# Reading a minibinder's interface with a STAS domain

The target is a STAS domain-containing protein from Lebetimonas, and the sequence used here may be just one domain of it.

Target sequence: MEVKVHNNTITIKGNITTIADAEQIINILHSINDKDIIIIKILESFALPSSIIGELLKLHDMGKKIVLEVRDPVLYELIDDLNLTKTFSVKRI

Starting minibinder, 91 residues: DRKRKYFEIALSAFDDIDQIFTRIIEEADEEEREILRALFAAAERALERTISLVEREEDEEEGERILRMLIAFFFFIFFFFLYYYNRRRNQ

Co-folded model of the target and the binder:
Amino acid sequence: MEVKVHNNTITIKGNITTIADAEQIINILHSINDKDIIIIKILESFALPSSIIGELLKLHDMGKKIVLEVRDPVLYELIDDLNLTKTFSVKRI
Amino acid sequence: DRKRKYFEIALSAFDDIDQIFTRIIEEADEEEREILRALFAAAERALERTISLVEREEDEEEGERILRMLIAFFFFIFFFFLYYYNRRRNQ
């Protein structure tokens, strides 16, 4: 997994599979907690760990706008199955 | 390929449940432990049953649907455990 951070945008390449991957992303989310809008681009992963979804929900409940950009159709269907496409302002890329 | 991806997601979600369960079970009182153990056992049983059902299912789309239902169930259990974990730490 490769992660790049620029301002309020987190770009993720590769699959998000391990606990360490999830912890890295959560730490990055905490590091940009001063931003009101958080954009997360998931370019390759077909999965998104439960802990990351939980953290995004917490941030959304705090009033932040989450924009989740998803390429893999399996990941989109996962988020849609959870009824979170509107909550995370999901964009298919 | 889609069924393989859903299966991997289900296994990963179960691993998440297992790890957070391990963190919360030792701090729970006896009544809470009983409830938490029951939910974890339900997740274990659901995984075993789903693997059996999917392996015998000839319709690929139905196998995918069964796995998506399991994934949703695991995410709800994980969020329940996460909510419990956060409440205890914030007190």

The site combines a loop running from target F46 to P49, the helix beginning at S50, and a helical stretch bearing V74, E77, L78 and D81. Target T17 and I19 lie alongside. The binder meets this surface with its first and third helices.

All structures here are models, and every statement about binding is a prediction drawn from a modelled interface rather than a measurement. Each mutant is compared with the parent, the best design up to that point.

## The V74 patch and the F46 ring

What happens with R2→M, when this arginine in the binder's first helix touches target V74 and forms a salt bridge with E77? Predicted affinity falls sharply, and the mutant has no reliable placement on the target. Methionine is still long but carries no charge, so the likely loss is attraction to this acidic region.

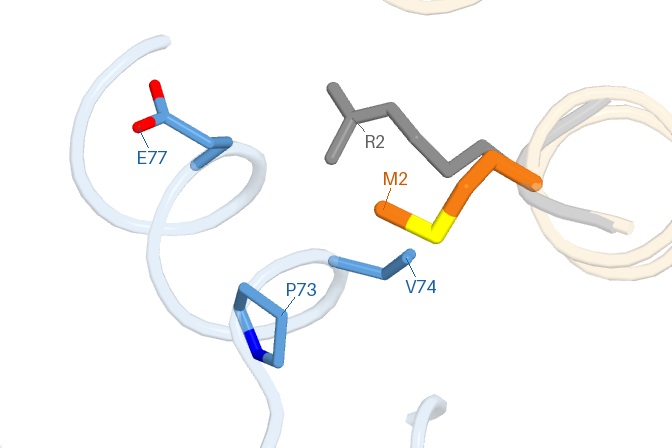
R2→M near target P73, V74 and E77, with the old side chain gray, the new one orange and target residues blue. Dashes in these pictures mark polar contacts in a single prediction; only those that persist from model to model count as bonds in the text.

Binder E8 lies against target F46, so does the shortening in E8→D matter? Predicted binding is weaker. Aspartate still touches F46, and elsewhere binder D16 gains a hydrogen bond to target S50 while binder R68 reaches E77. These contacts do not explain the decline.

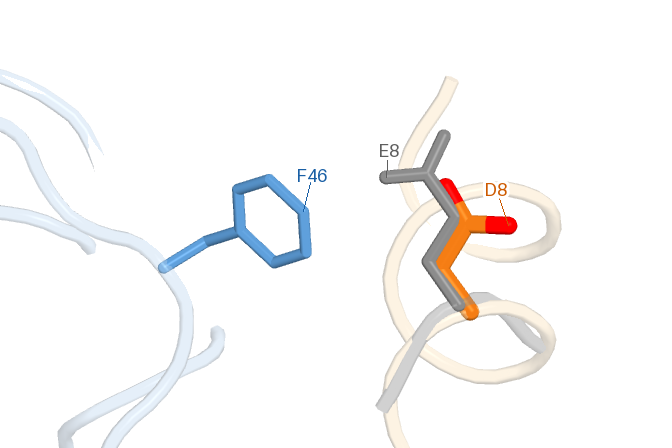
E8→D beside target F46.

## The central pocket and its margins

In the third helix, binder F75 nestles among target S50, I53, L78 and L82. How does F75→N fare? Predicted affinity decreases. Asparagine hydrogen-bonds to S50 and still touches target L82, but loses I53 and L78. A small polar group probably leaves this largely hydrophobic pocket underfilled.

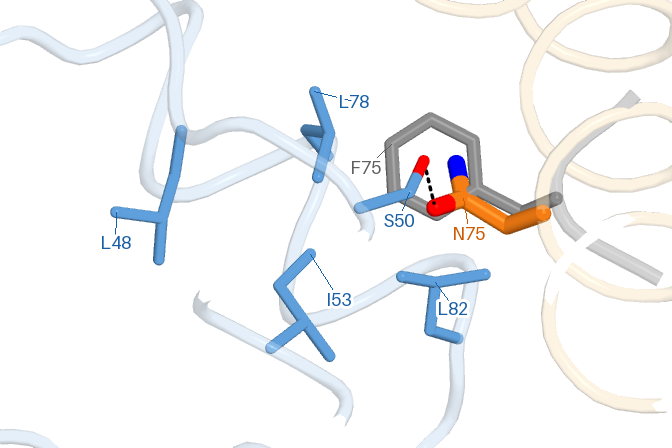
F75→N among target L48, S50, I53, L78 and L82.

Farther along that helix, binder N86 has no lasting contact with the target. What does N86→D do? Predicted affinity is essentially unchanged, and the parent stays. The aspartate forms a salt bridge with target K58, but an ion pair at the margin may gain little over contact with water.

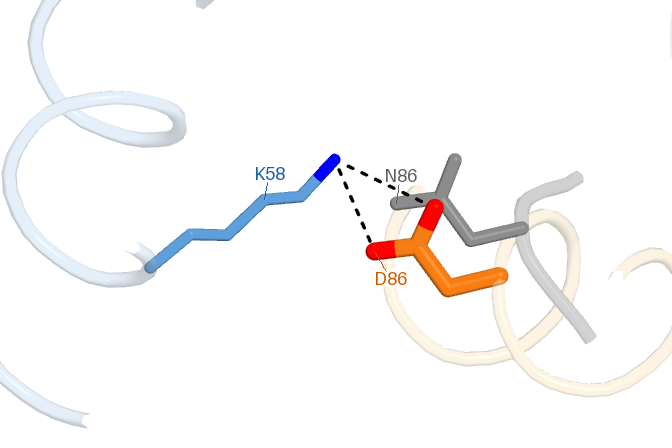
N86→D near target K58.

Back in the first helix, binder K5 rests against target F46 and V74 and pairs with D72. Can leucine do that job in K5→L? Predicted binding is much weaker, and no dependable docked arrangement emerges. Lysine offers a carbon stem for the hydrophobic pair and a charged tip for the aspartate; leucine presumably lacks both the reach and the charge.

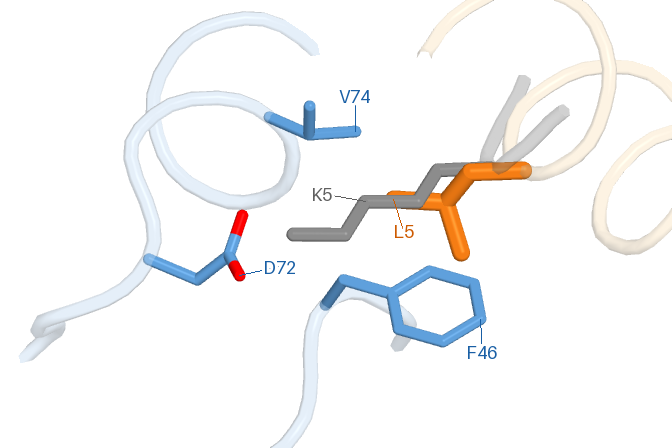
K5→L, overlaid on the parent's pose, with target F46, D72 and V74.

## Around S50, S51 and I19

Binder R23, in the first helix, only grazes target E23. Where does R23→T lead? Predicted affinity holds steady. Threonine makes no persistent contact, suggesting that the arginine contributes little despite its oppositely charged neighbour.

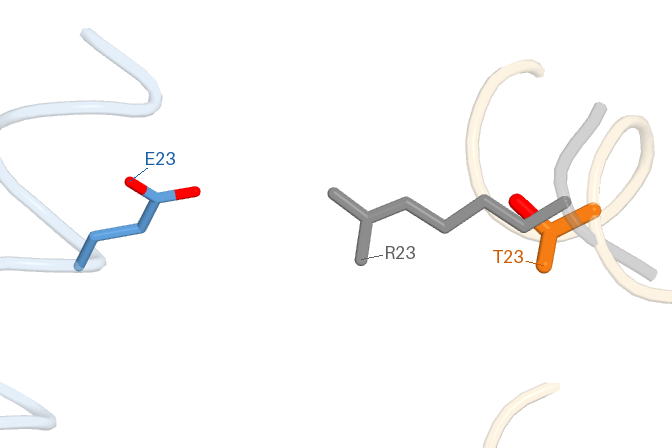
R23→T near target E23.

And what of F78→K, where the binder's third helix lays a ring across target S50 and S51? Predicted affinity drops steeply, leaving the binding mode uncertain. A flexible, charged chain is probably a poor replacement for a flat cover. The start of a helix, with its exposed backbone NH groups, also tends to disfavor positive charge.

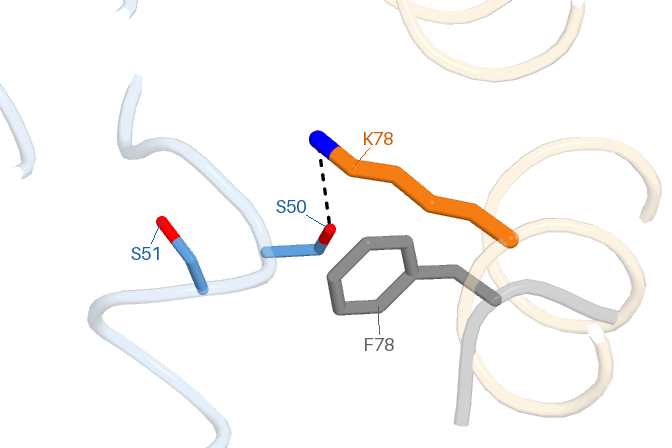
F78→K beside target S50 and S51.

From the first helix, binder D16 hydrogen-bonds to the backbone of target S50. What difference does an extra methylene make in D16→E? Predicted affinity rises substantially, and this mutant becomes the parent. Glutamate hydrogen-bonds to the backbones and side chains of both S50 and S51 and nestles against P49 and S50, while binder F79 also gains contact with S50. The added reach apparently lets the carboxylate cap the target helix.

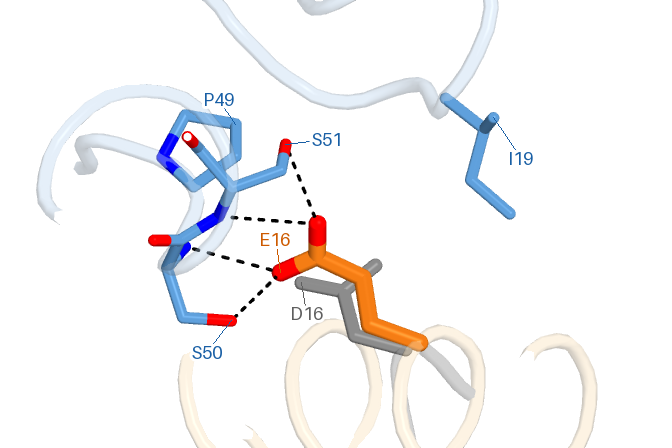
D16→E with target I19, P49, S50 and S51.

Does the same lengthening matter at nearby binder D18, which has no regular target partner? With D18→E, predicted binding stays about level. Glutamate finds no partner either, so the extra length seems to have nothing to reach.

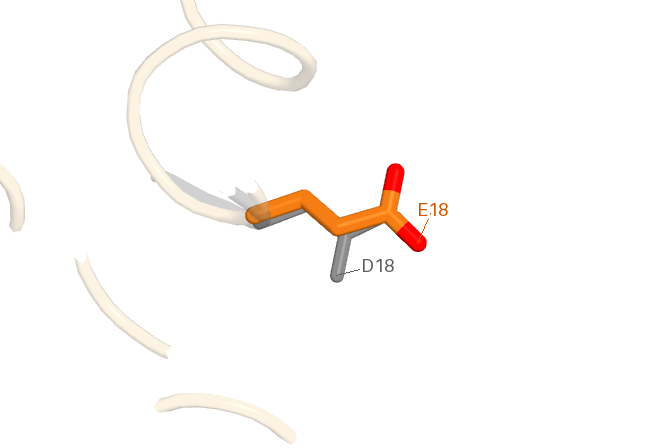
D18→E, with no target residue close enough to draw.

Binder Q19, next along the helix, leans on target I19. What follows from Q19→H? Predicted binding is stronger, and the substitution joins E16 in the parent. Histidine touches the same isoleucine, so no new partner explains the gain, though a flat, less flexible ring may fit against it better.

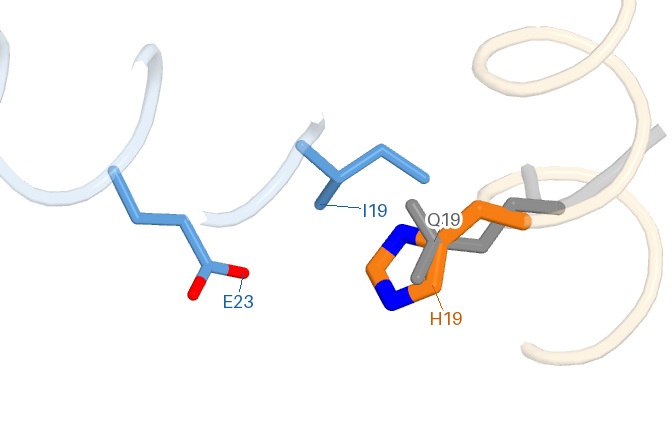
Q19→H near target I19 and E23.

## The pocket and the neighbouring loops

Binder F75 still sits among target S50, I53, L78 and L82. How does the pocket receive F75→Y? Predicted affinity increases, and Y75 is carried forward. Tyrosine keeps those contacts, adds P49, and hydrogen-bonds to the backbone of target L48. Asparagine also made a hydrogen bond, so the advantage probably lies in adding one while keeping the pocket filled.

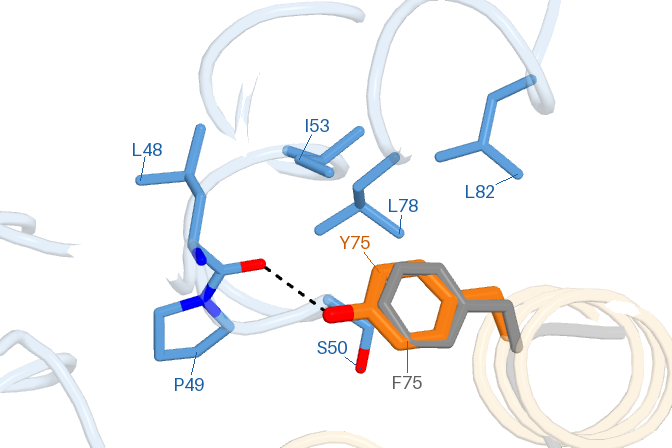
F75→Y among target L48, P49, S50, I53, L78 and L82.

In the first helix, binder S12 hydrogen-bonds to the backbone of target T17. What comes of S12→I? Predicted affinity hardly moves, and serine stays. Isoleucine gives up the bond and touches T17 and P49, while binder Y75 loses its contact with P49. The gains and losses plausibly cancel.

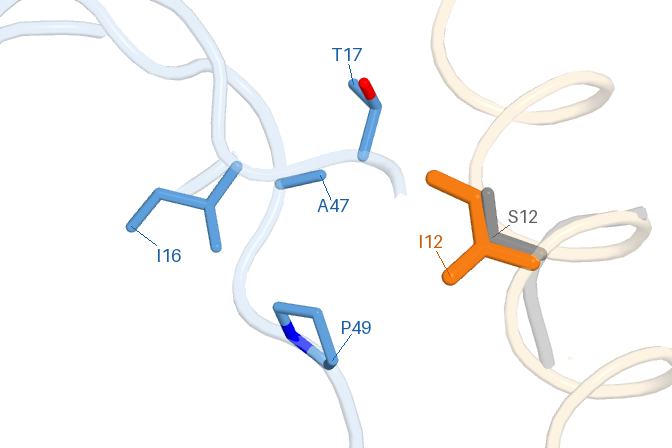
S12→I with target I16, T17, A47 and P49.

Binder E16 touches target P49 and is hydrogen-bonded to S50 and S51. What if E16→L puts a hydrocarbon there? Predicted affinity falls. Leucine contacts target I19, P49 and S51 but cannot make the hydrogen bonds. Together with the aspartate comparison, this suggests that the position needs both length and a polar acceptor.

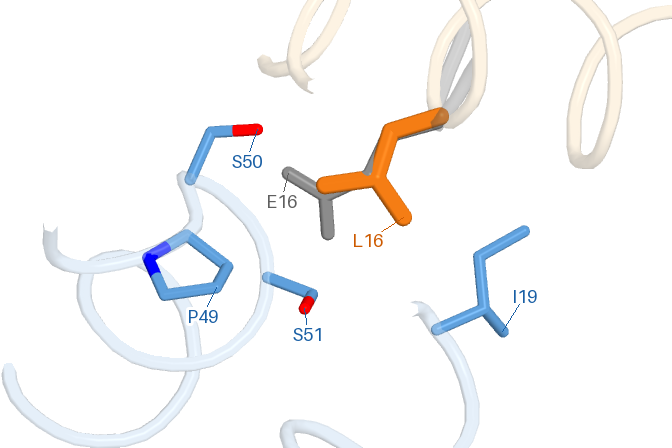
E16→L with target I19, P49, S50 and S51.

## The first helix beside V74 and F46

Binder Y6 rests against target V74. How much does Y6→N change? Predicted binding is far weaker, and the model cannot place the mutant with confidence. The broad ring probably shields the valine and steadies this end of the helix in a way that small, polar asparagine cannot.

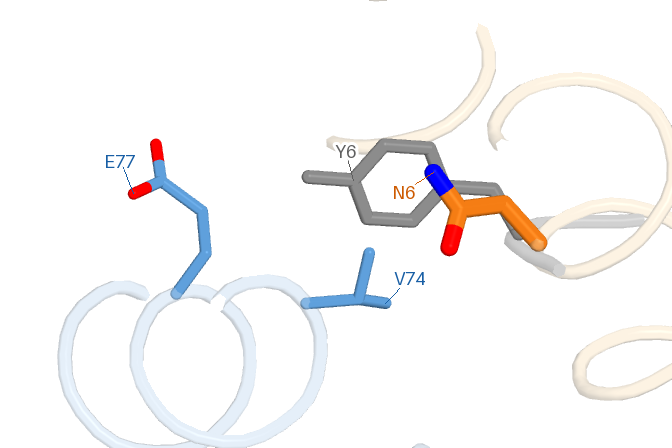
Y6→N, overlaid on the parent's pose, with target V74 and E77.

What about E8→V, which removes the charge from the binder residue lying against target F46? Predicted affinity is much the same, so the parent keeps glutamate. Valine maintains the F46 contact. The position may simply need some nonpolar surface, which valine and glutamate's stem supply better than aspartate does.

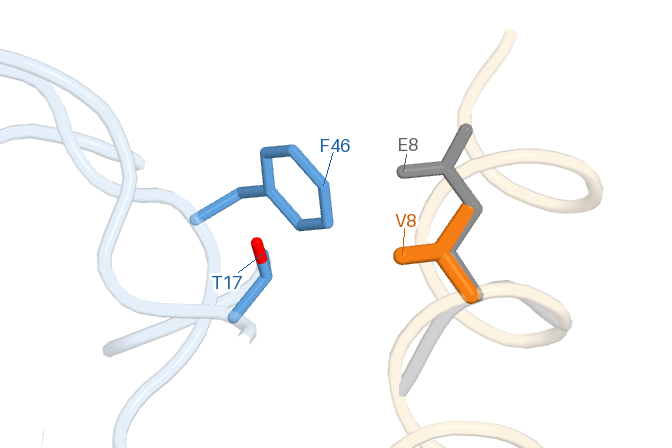
E8→V near target T17 and F46.

## The third helix beside S50 and K58

Binder F78 covers target S50 and S51, so how does another ring perform in F78→H? Predicted affinity decreases. Histidine touches both serines and hydrogen-bonds to S50, but binder E16 loses its close packing with S50. As with lysine, a more polar side chain seems to suit this spot less well than phenylalanine.

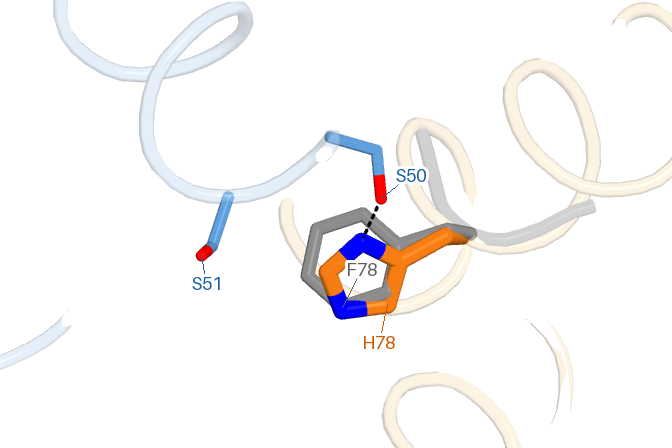
F78→H beside target S50 and S51.

Binder N86 still lacks a stable partner. How does N86→D behave in a parent that now carries E16, H19 and Y75? Predicted binding shows no real change, and asparagine stays. The salt bridge to target K58 forms again, and the binder's own L82 gains contact with target G54 and K58, but these peripheral additions appear to count for little.

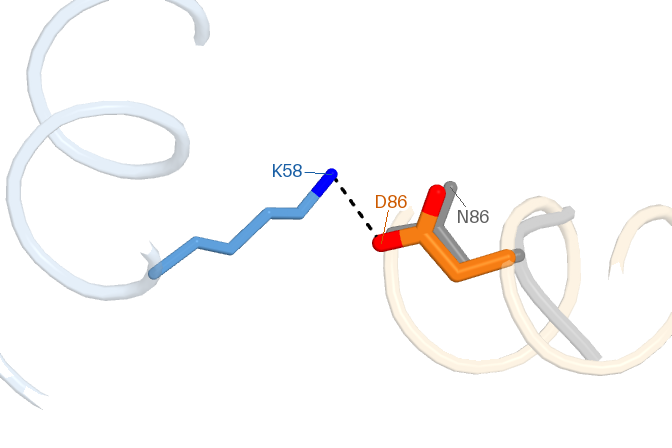
N86→D near target K58.

## What the target wants

The best design overall carries D16→E, Q19→H and F75→Y, and its predicted binding is much stronger than that of the starting design.

Final sequence: DRKRKYFEIALSAFDEIDHIFTRIIEEADEEEREILRALFAAAERALERTISLVEREEDEEEGERILRMLIAFFYFIFFFFLYYYNRRRNQ

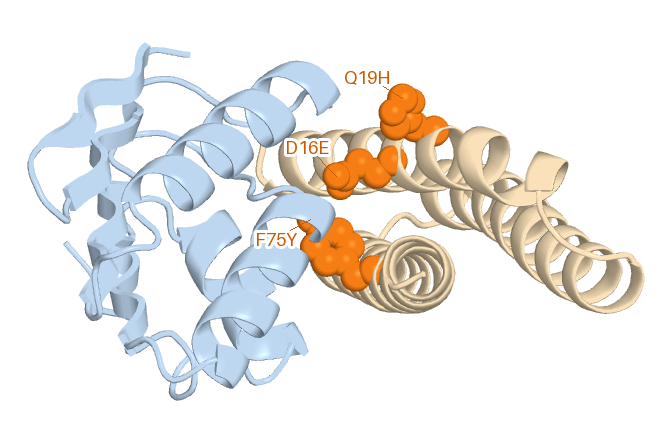
The final complex, with the target pale blue, the binder pale orange and the side chains that differ from the start as orange spheres.

At the centre, the predictions favor glutamate at binder position 16, long enough to hydrogen-bond with target S50 and S51. They favor tyrosine at 75, filling the pocket by target I53, L78 and L82 while bonding to the L48 backbone. Phenylalanine is preferred at 78 to cover the serines, and histidine at 19 against target I19.

Around target V74, they favor keeping binder R2, K5 and Y6: long, positive side chains and an aromatic ring. K5 still pairs with target D72 in the final model, although R2 no longer pairs with E77, so its exact role is less certain.

The predictions argue against uncharged replacements at binder positions 2 and 5, asparagine at 6 or 75, lysine or histidine at 78, leucine at 16 and aspartate at 8. Positions 12, 18, 23 and 86 tolerate the substitutions tried, as does 8 with valine. A new salt bridge at the edge brings no predicted benefit, whereas hydrogen bonds added at the centre are favored when they preserve close packing.